Designing an antibody Fv against sporulation protein YqfC

The target was the sporulation protein YqfC from Eubacteriales, or possibly one domain of it. The site lay mostly on its strands, with a few loop residues alongside.

Target sequence: MTELLYEIQMHTLIGIKYGSMYAKILDDEVKGIMNLMKQSTSFYGKINKNGDCEIQGQIISLTKTIPYQAIGKIKKETVELDMHTNQGEFHIAGKGTQNEKILQLYC

Starting Fv: VH: QVKLVESGGGVVQPGRSLRLSCEASGFTFSSYNMHWVRQAPGKGLEWVAVIFFTGRTKYYADSVKGRFTISRDNSKNTVFMQMDSLRAEDTAVYYCHRGLGLLFYYEDYWGQGTLVTVSS VL: DIQMTQSPSTLSASVGDRVTITCRASQSISSYLAWYQQKAGKAPKLLIYKASNLESGVPSRFSGSGSETDFTLTISSLQPDDVATYYCQQYDSYPRTFGQGTKVEIK

Folding the sequences together gives this model.
């Protein structure tokens, strides 16, 4: 079982939204939590040994819940996700971190 | 009703180029990864390429890497394959394929194929 | 790249016989193995996904089993309509790869 922590950026039309992401990988399954726009939401998906993944979850913006499907790579040092929603497509990029303050968000 | 229609096949000499198209209908094209799979006459299936639903991420078989380029236009529900520096071993029926995912189940659909013949 | 080795290359059996086709991966692919049927002059047709899940509309005489590296397609009672070439495909990793095929014939 592998646990990974990231500082992430979501690239939107109006700017970059900053946050963090926690992922737990066991076999071909990945589960985790994204903290974006001051909201924590869970995700679940599948992942192969090269880090190629397909995940689903939701993001919360103001009072609106936006479900998504995302596809990309979750690797030890980086995460890259193309996110599809009913409001458009967004890109998430992240770097691995050992920051204790970020880690405490997920403990 | 899901439909995939390939076009652009033909007879070309080695070293030349050809562009394949696959027009999709009956589903939300922009939500699906699309694949090309080929089959040489009398031979087995060979996966060639994939393009992810955004068009950003692409993978190729080693046998075509650097020579073939997959692309898509989601506004036209079309996936393309530009085939450069063609070789005799590229002779095959080329299928457009809406394939399986790791998490997301997709009903499997194939086009009827388009024949590419590369010969002197 | 993950190599898929299918056995046998050609198989002859009588109507009503139990038929088994095997597929071995050069490394673990978890359960991300599909079986396709291809009749002469036609595009392939999906039979089984994720090693053991029967595609909608496929007769129940078809079944799949296996995980990791060793997989089996079984036809419990061969019918004339089952004359075809069968391919396994791993879809765990890119590049995706097919086995070389098994041609099934009626004696």
């Amino acid at each position: 079982m592998t646990e990974l922590l990231y500082e992430i950026q979501m690239h939107t039309l109006i700017g970059i939204k900053y946050g963090s992401m926690y992922a737990k990988i066991l076999d071909d399954e990945v589960k985790g939590i994204m903290n974006l726009m001051k909201q924590s939401t869970s995700f679940y998906g599948k992942i192969n040994k090269n880090g190629d993944c397909e995940i689903q979850g939701q993001i919360i913006s103001l009072t609106k819940t936006i479900p998504y499907q995302a596809i990309g790579k979750i690797k030890k040092e980086t995460v890259e996700l193309d996110m599809h929603t009913n409001q458009g497509e967004f890109h998430i990029a992240g770097k691995g971190t050992q920051n204790e303050k970020i880690l405490q968000l997920y403990c | 009703q899901v439909k995939l229609v390939e076009s652009g096949g033909g007879v070309v000499q080695p070293g030349r180029s050809l562009r394949l198209s696959c027009e999709a209908s009956g589903f939300t094209f922009s939500s699906y990864n699309m694949h090309w799979v080929r089959q040489a006459p009398g031979k087995g299936l060979e996966w060639v390429a994939v393009i992810f639903f955004t068009g950003r991420t692409k993978y190729y078989a080693d046998s075509v890497k650097g020579r073939f380029t997959i692309s898509r236009d989601n506004s036209k529900n079309t996936v393309f394959m530009q085939m450069d520096s063609l070789r005799a071993e590229d002779t095959a029926v080329y299928y457009c394929h809406r394939g399986l995912g790791l998490l997301f189940y997709y009903e499997d659909y194939w086009g009827q194929g388009t024949l590419v013949t590369v010969s002197s | 790249d993950i190599q898929m080795t299918q056995s046998p290359s050609t198989l002859s059996a009588s109507v009503g016989d139990r038929v088994t086709i095997t597929c071995r991966a050069s490394q673990s692919i978890s359960s991300y193995l599909a079986w396709y049927q291809q009749k002469a002059g036609k595009a392939p047709k999906l039979l089984i996904y994720k090693a053991s899940n029967l595609e909608s509309g496929v007769p129940s005489r078809f079944s799949g089993s296996g995980s990791e590296t060793d997989f089996t397609l079984t036809i419990s009672s061969l019918q004339p309509d089952d004359v075809a070439t069968y391919y396994c495909q791993q879809y765990d990793s890119y590049p995706r790869t097919f086995g070389q095929g098994t041609k099934v014939e009626i004696k």

The prefixes H: and L: mark the binder's heavy and light chains, and unprefixed residues belong to the target. Numbering is sequential along each chain. Every structure and binding effect described here was predicted by computation rather than measured.

At the start, CDR-H3 made backbone hydrogen bonds to Glu54 through H:Leu102, H:Leu103 and H:Phe104. CDR-H2 contacted Asp52, Ile71, Asp82, His84 and His91, while the light chain reached Asp28 and Asn48. Each mutant was built on the running best, initially this design, and compared with it.

1. The first mutant combined H:F104K and L:D92T. H:Phe104 had rested against Glu54, Gln56 and Gln69, and L:Asp92 had made a backbone hydrogen bond to Asn48. The predicted effect on binding was strongly unfavorable. No reliable pose emerged, and both swaps were dropped. A flexible, charged lysine may have been a poor substitute for a flat ring, although the loss of the aspartate could also have mattered.

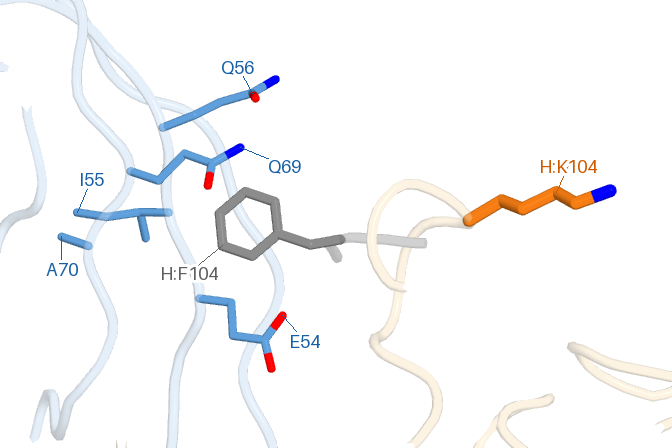
H:F104K overlaid on the earlier pose near Glu54, Gln56 and Gln69, with the old side chain gray, the new one orange and target residues blue. These views use one predicted model apiece and draw its polar contacts as dashes; the text goes by what most predictions agree on, which may be fewer bonds.

2. H:R56G was paired with L:P95R. H:Arg56 had formed a salt bridge with Asp82 and a hydrogen bond to His91, whereas L:Pro95 had no lasting contact. Our calculations indicated that the pair disfavored complex formation, so it was discarded. The binder could not be placed with confidence. Glycine could offer neither of the arginine's side-chain bonds, and replacing proline may have loosened CDR-L3.

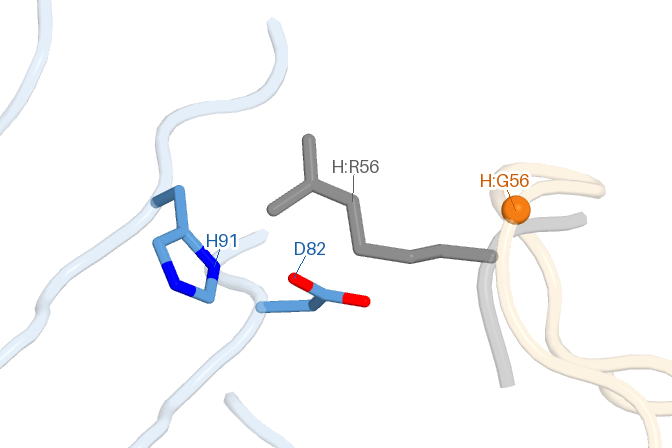
H:R56G overlaid on the earlier pose, beside Asp82 and His91.

3. H:S31K and L:S30N replaced two serines that had only grazed His84 and Asp28, respectively. In the model, this mutant looked like a far better binder, and it became the running best. The pose shifted, with H:Lys31 packing against His84 and L:Asn30 against Asp28. The longer side chains probably bridged gaps that serine could not, but neither swap could be credited separately.

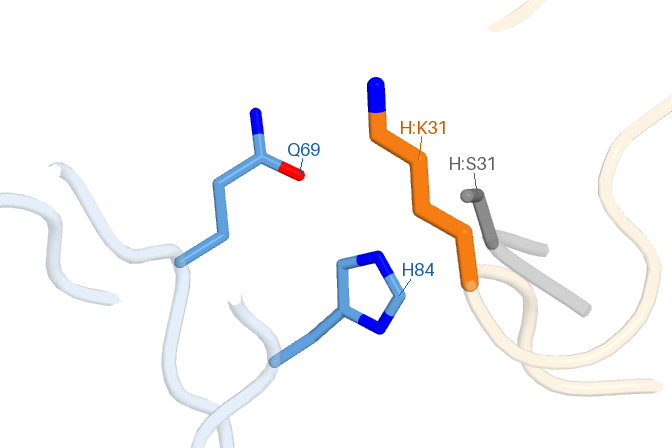
H:S31K with target residues Gln69 and His84.

4. L:S93L changed a CDR-L3 serine that had lightly brushed Asn48 and Asn50. The mutant was predicted to gain affinity and was carried forward. The leucine lay against Asn48, Lys49 and Asn50, the pose shifted, and H:Phe104 gained contact with Ile71. Fuller packing was the likely reason, since even polar residues offer backbone and methylene surfaces for a leucine to cover.

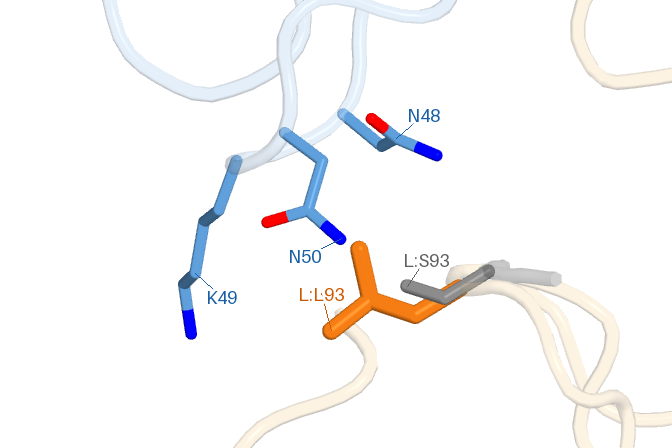
L:S93L beside Asn48, Lys49 and Asn50.

5. L:D92N turned the aspartate that had shared a backbone hydrogen bond with Asn48 into its neutral amide. The computed effect on binding was strongly unfavorable, and the aspartate stayed. The binder adopted a different pose, in which L:Asn92 hydrogen-bonded to His84 and Glu89. Because the two side chains are so alike in size, charge may have been important, perhaps through attraction to Lys46 or Lys49, although no such salt bridge was seen.

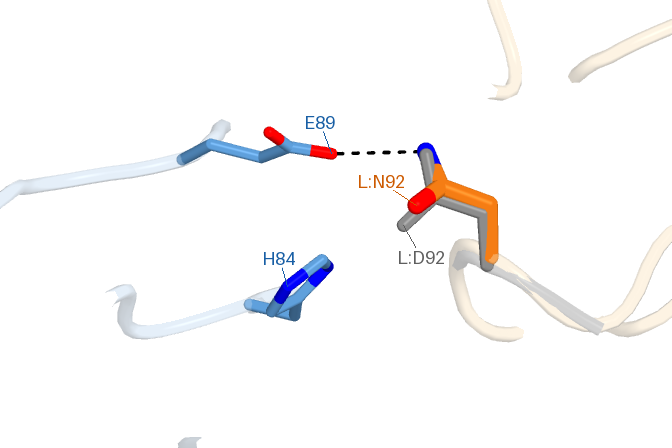
L:D92N near His84 and Glu89, with the earlier binder overlaid on the mutant's pose.

6. H:K31S came with H:T54I. H:Lys31 had leaned on His84, and H:Thr54 had both touched and hydrogen-bonded to Asp82. Calculations indicated that these swaps strongly disfavored complex formation, and neither was kept. No dependable pose was found. Isoleucine lacks a hydroxyl to offer a carboxylate, which was a plausible cost, but the mutant also undid part of mutant 3.

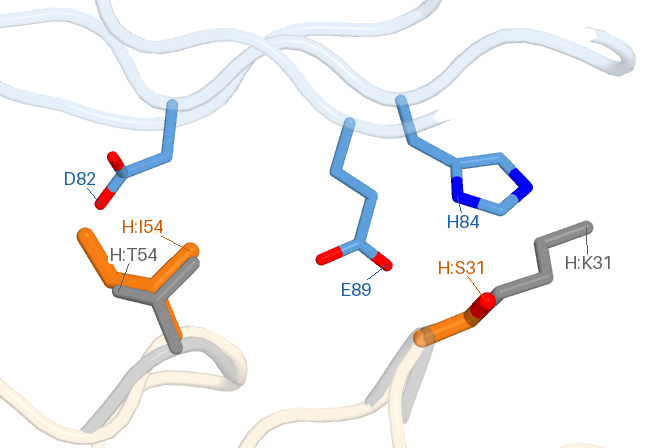
H:T54I and H:K31S overlaid on the earlier pose, near Asp82, His84 and Glu89.

7. H:R56I and L:Y32L replaced the arginine bonded to Asp82 and His91 and the CDR-L1 tyrosine hydrogen-bonded to Asp28. The modelled mutant looked like a much worse binder than the running best and was set aside. Neither new residue held a steady contact. The pose shifted, H:Leu103 left Ile55 and Gln56, and L:Asn30 left Asp28. Aliphatic side chains probably made poor partners for the two target aspartates.

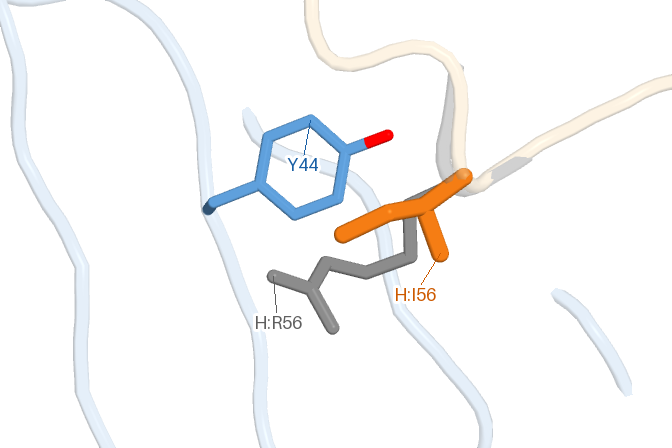
H:R56I near Tyr44, with the earlier binder overlaid on the mutant's pose.

8. H:L102K and H:F104S both altered CDR-H3. H:Leu102 had packed against Ile47 and Glu54, and H:Phe104 against Glu54, Gln56, Gln69 and Ile71. A large loss of affinity was predicted, so the running best stood. The model settled on no clear pose. Removing two hydrophobic side chains presumably cost more than a lysine near Glu54 could repay.

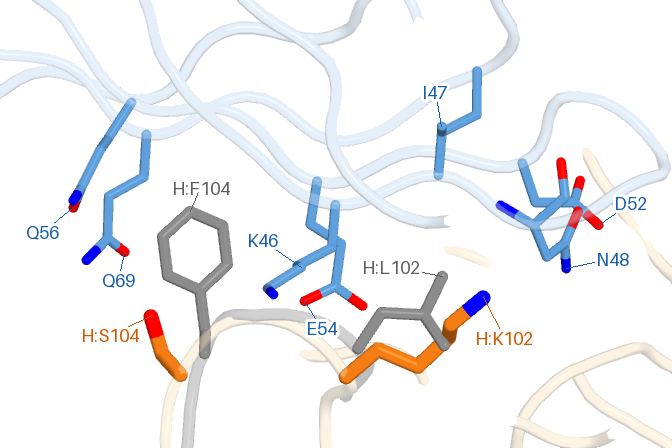
H:L102K and H:F104S overlaid on the earlier pose, near Ile47, Glu54, Gln56 and Gln69.

9. L:Y32A alone trimmed the tyrosine that had lain against Asp28 and hydrogen-bonded to it. Its predicted effect on binding was strongly unfavorable, and the tyrosine was retained. Alanine made no persistent contact, and the binder sat in a different pose. This single swap suggested that the tyrosine helped orient the Fv, though it did not separate the ring's role from the hydroxyl's.

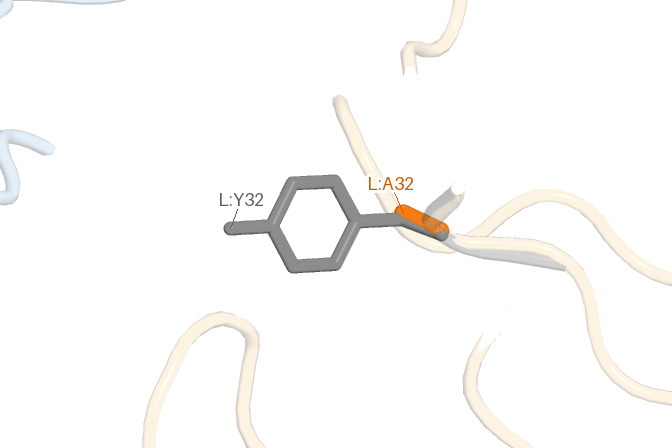
L:Y32A, with the earlier binder overlaid on the mutant's pose.

10. H:K31S was combined with L:L93F. The lysine had contacted His84, and the leucine had covered Asn48, Lys49 and Asn50. By our calculations, the pair greatly disfavored complex formation and was dropped. No trustworthy pose resulted. A rigid ring may have fitted less well than leucine, but the return to H:Ser31 could equally have been responsible.

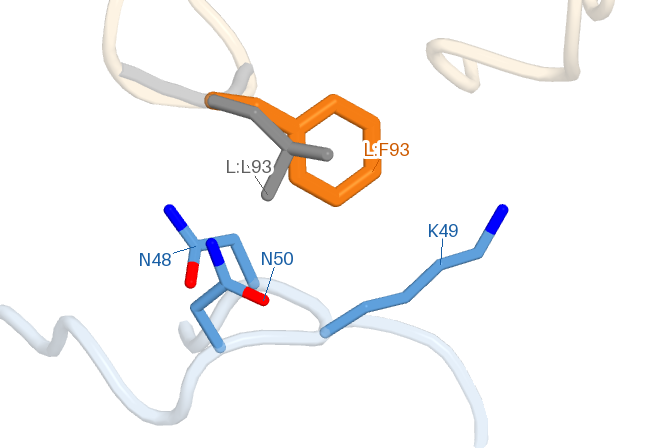
L:L93F overlaid on the earlier pose, beside Asn48, Lys49 and Asn50.

11. H:K31S next accompanied H:G101R, changing the lysine against His84 and a CDR-H3 glycine that had just reached Glu54. This looked like a far worse binder in the prediction and was not kept. Its placement was uncertain. Arginine might have crowded the loop despite complementing the charge of Glu54, but the loss of H:Lys31 again confounded the reading.

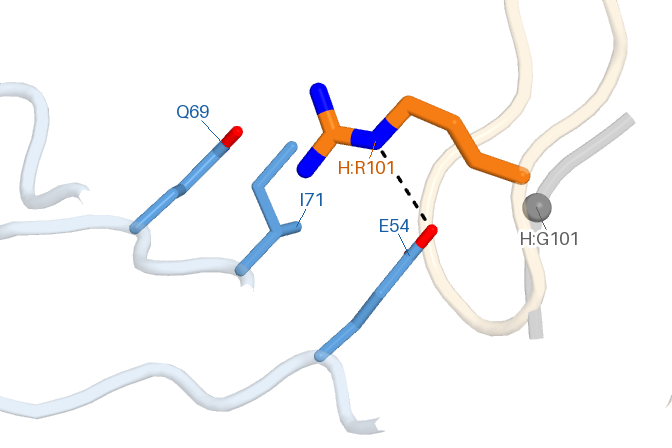
H:G101R with Glu54, Gln69 and Ile71.

12. H:S30W and H:L102F introduced two aromatic side chains. H:Ser30 had skimmed Glu89, while H:Leu102 had sat against Ile47 and Glu54. The mutant was expected to lose much affinity and was discarded. No convincing pose was obtained. Either ring may have been too bulky, and phenylalanine could have disturbed the backbone bonding to Glu54.

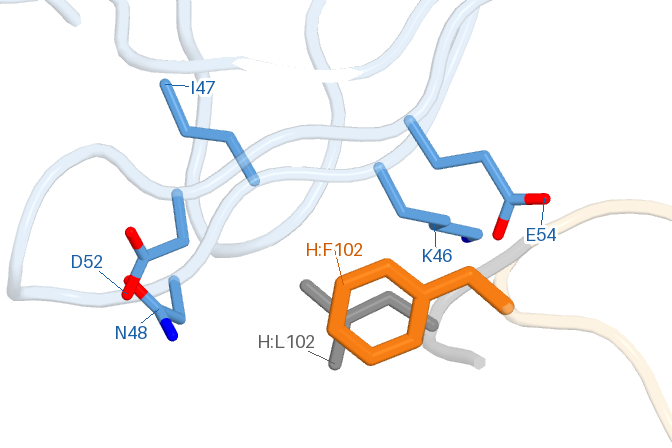
H:L102F among Lys46, Ile47, Asn48, Asp52 and Glu54.

13. H:F53I was paired with L:S28Q. H:Phe53 had touched Ile71, Asp82 and Glu89, and L:Ser28 had made a backbone hydrogen bond to Lys49. The computed effect on binding was strongly unfavorable, leaving the running best unchanged. In a different pose, H:Ile53 met Tyr44 and L:Gln28 found no steady partner. These contacts did not reveal which swap had moved the binder.

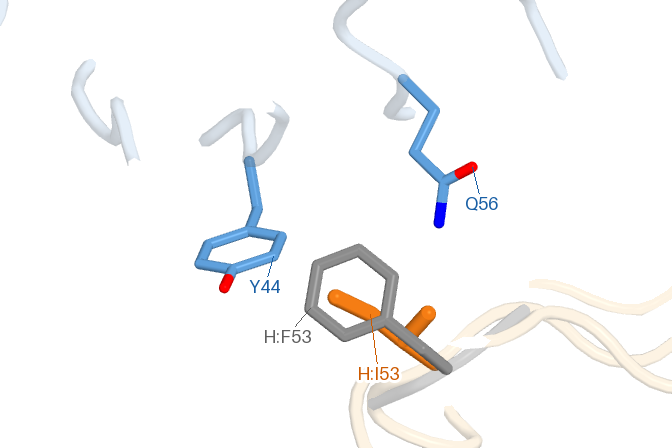
H:F53I near Tyr44 and Gln56, with the earlier binder overlaid on the mutant's pose.

14. H:G101H and H:L102Q changed the glycine that had grazed Glu54 and the leucine against Ile47 and Glu54. Our calculations indicated that they strongly disfavored complex formation, and both were dropped. The pose could not be established. Like mutants 8 and 12, this one hinted that leucine suited the surface by Ile47, though each carried a second swap.

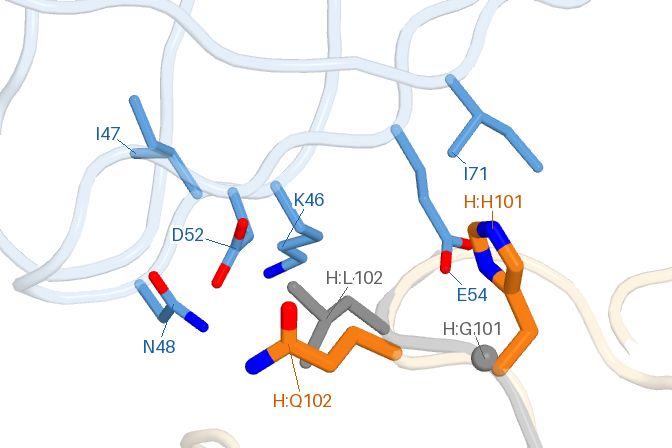
H:G101H and H:L102Q overlaid on the earlier pose, near Ile47, Glu54 and Ile71.

15. H:N33V and H:G101N replaced residues in marginal contact with Ile71 and Glu54, respectively. As modelled, the mutant looked like neither a better nor a worse binder, so the running best stayed. Both new residues packed against those partners, and H:Ser30 gained hydrogen bonds to His84 and Glu89. However, H:Arg56 lost its bonds to Asp82 and His91, and H:Phe53 left Glu89. The gains and losses apparently cancelled.

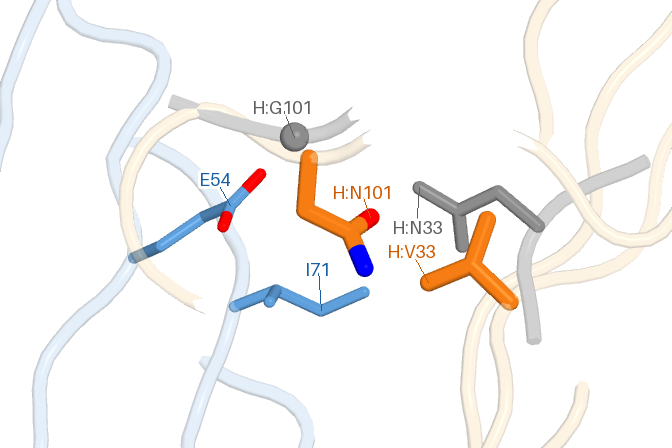
H:N33V and H:G101N with Glu54 and Ile71.

16. H:F53G and H:F104W shrank one phenylalanine and enlarged another. H:Phe53 had contacted Ile71, Asp82 and Glu89, and H:Phe104 had covered Glu54, Gln56, Gln69 and Ile71. The mutant was predicted to gain affinity and became the running best. H:Trp104 packed against Glu54, Ile55, Gln69 and Ile71 and hydrogen-bonded to Gln56, though it lacked the old backbone bond to Glu54. H:Gly53 made no stable contact. Elsewhere, H:Ser30 bonded to Glu89, H:Leu103 reached Gly45, and L:Asn30 lost its packing against Asp28. The broad indole, with its hydrogen-bond donor, plausibly suited this partly polar patch, but glycine may also have let the heavy chain settle.

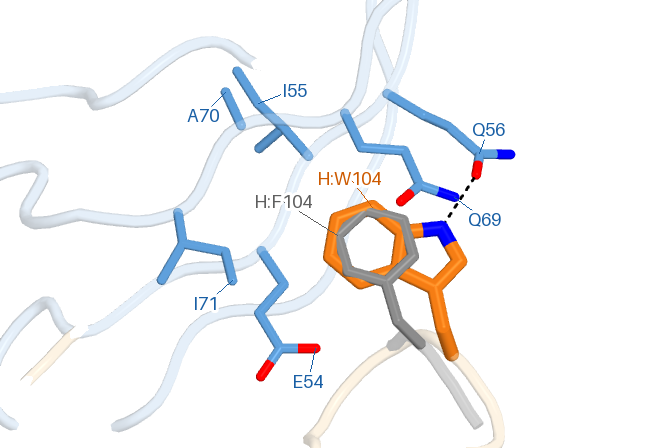
H:F104W among Glu54, Ile55, Gln56, Gln69 and Ile71.

17. L:D92S put a small, neutral residue at the position that had made a backbone hydrogen bond to Asn48. The predicted effect on binding was strongly unfavorable, and the swap was rejected. No reliable pose emerged. The backbone contact alone did not explain this, but together with mutant 5 it suggested that the carboxylate supported either loop shape or electrostatic attraction.

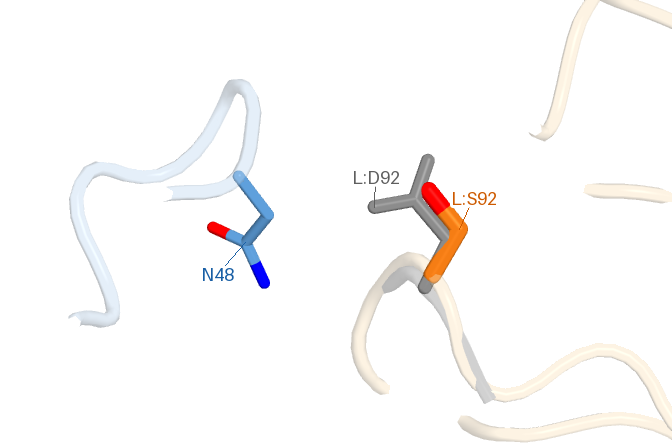
L:D92S overlaid on the earlier pose, beside Asn48.

18. H:T54L and H:R56G replaced both CDR-H2 partners of Asp82, the arginine having also bonded to His91. Calculations indicated that the pair greatly disfavored complex formation, and it was not adopted. The binder had no well-defined placement. Leaving Asp82 without either its hydroxyl partner or its countercharge was a likely cause, consistent with mutants 2, 6 and 7.

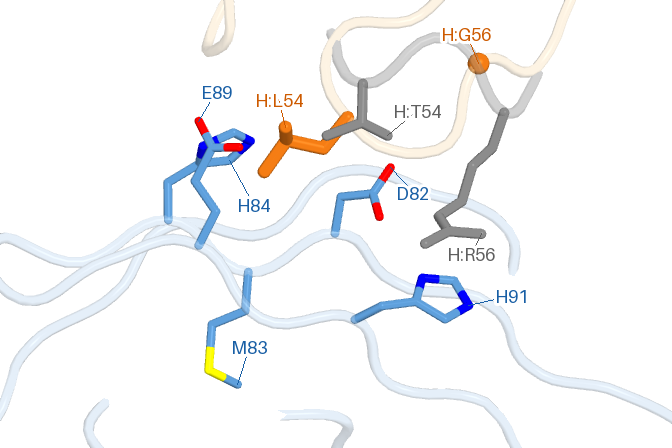
H:T54L and H:R56G overlaid on the earlier pose, near Asp82, His84, Glu89 and His91.

The best design overall was mutant 16, which carried H:S31K, H:F53G, H:F104W, L:S30N and L:S93L. It was predicted to bind far better than the starting Fv, and its interface was modelled with confidence.

Final Fv: VH: QVKLVESGGGVVQPGRSLRLSCEASGFTFSKYNMHWVRQAPGKGLEWVAVIFGTGRTKYYADSVKGRFTISRDNSKNTVFMQMDSLRAEDTAVYYCHRGLGLLWYYEDYWGQGTLVTVSS VL: DIQMTQSPSTLSASVGDRVTITCRASQSINSYLAWYQQKAGKAPKLLIYKASNLESGVPSRFSGSGSETDFTLTISSLQPDDVATYYCQQYDLYPRTFGQGTKVEIK

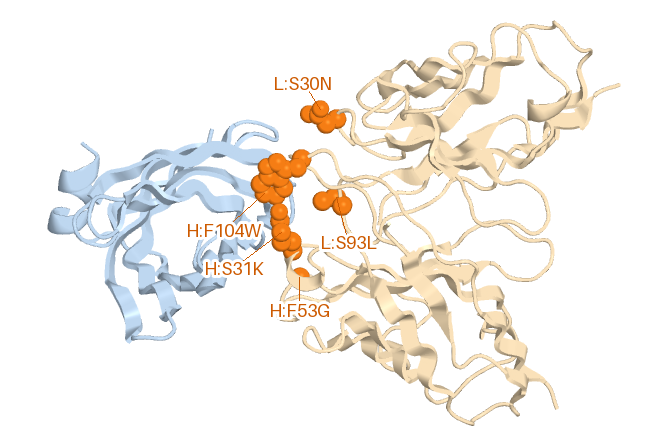
The whole final complex, with the target pale blue, the binder pale orange and the side chains that differ from the start as orange spheres.

The predictions favored a binder whose CDR-H3 lay against the target's strands. H:Leu102 and H:Leu103 supplied backbone hydrogen bonds to Glu54, and a large aromatic residue, H:Trp104, covered the surface by Gln69 and Ile71. The tryptophan was tested only together with H:Gly53, so the two shared the credit.

Around this core, the predictions favored polar partners for the target's aspartates: the H:Thr54 hydroxyl and H:Arg56 charge for Asp82, and L:Tyr32 for Asp28. Single swaps gave the clearest evidence, supporting tyrosine at L:32, aspartate at L:92 and leucine at L:93. H:Lys31 and L:Asn30 were favored as a pair over the shorter serines. H:Phe52 against Ile71 and H:Tyr59 bonded to Asp52 and Lys73 also belonged to the interface but, like H:Leu103, were never varied.

The changes to avoid, according to the predictions, were neutralizing L:Asp92 and truncating L:Tyr32. Paired swaps also argued against replacing H:Leu102, placing a small or charged residue at H:104, returning to serine at H:31, or stripping Asp82 of its polar partners. The favored designs added packing where contact had been thin while keeping these anchors in place.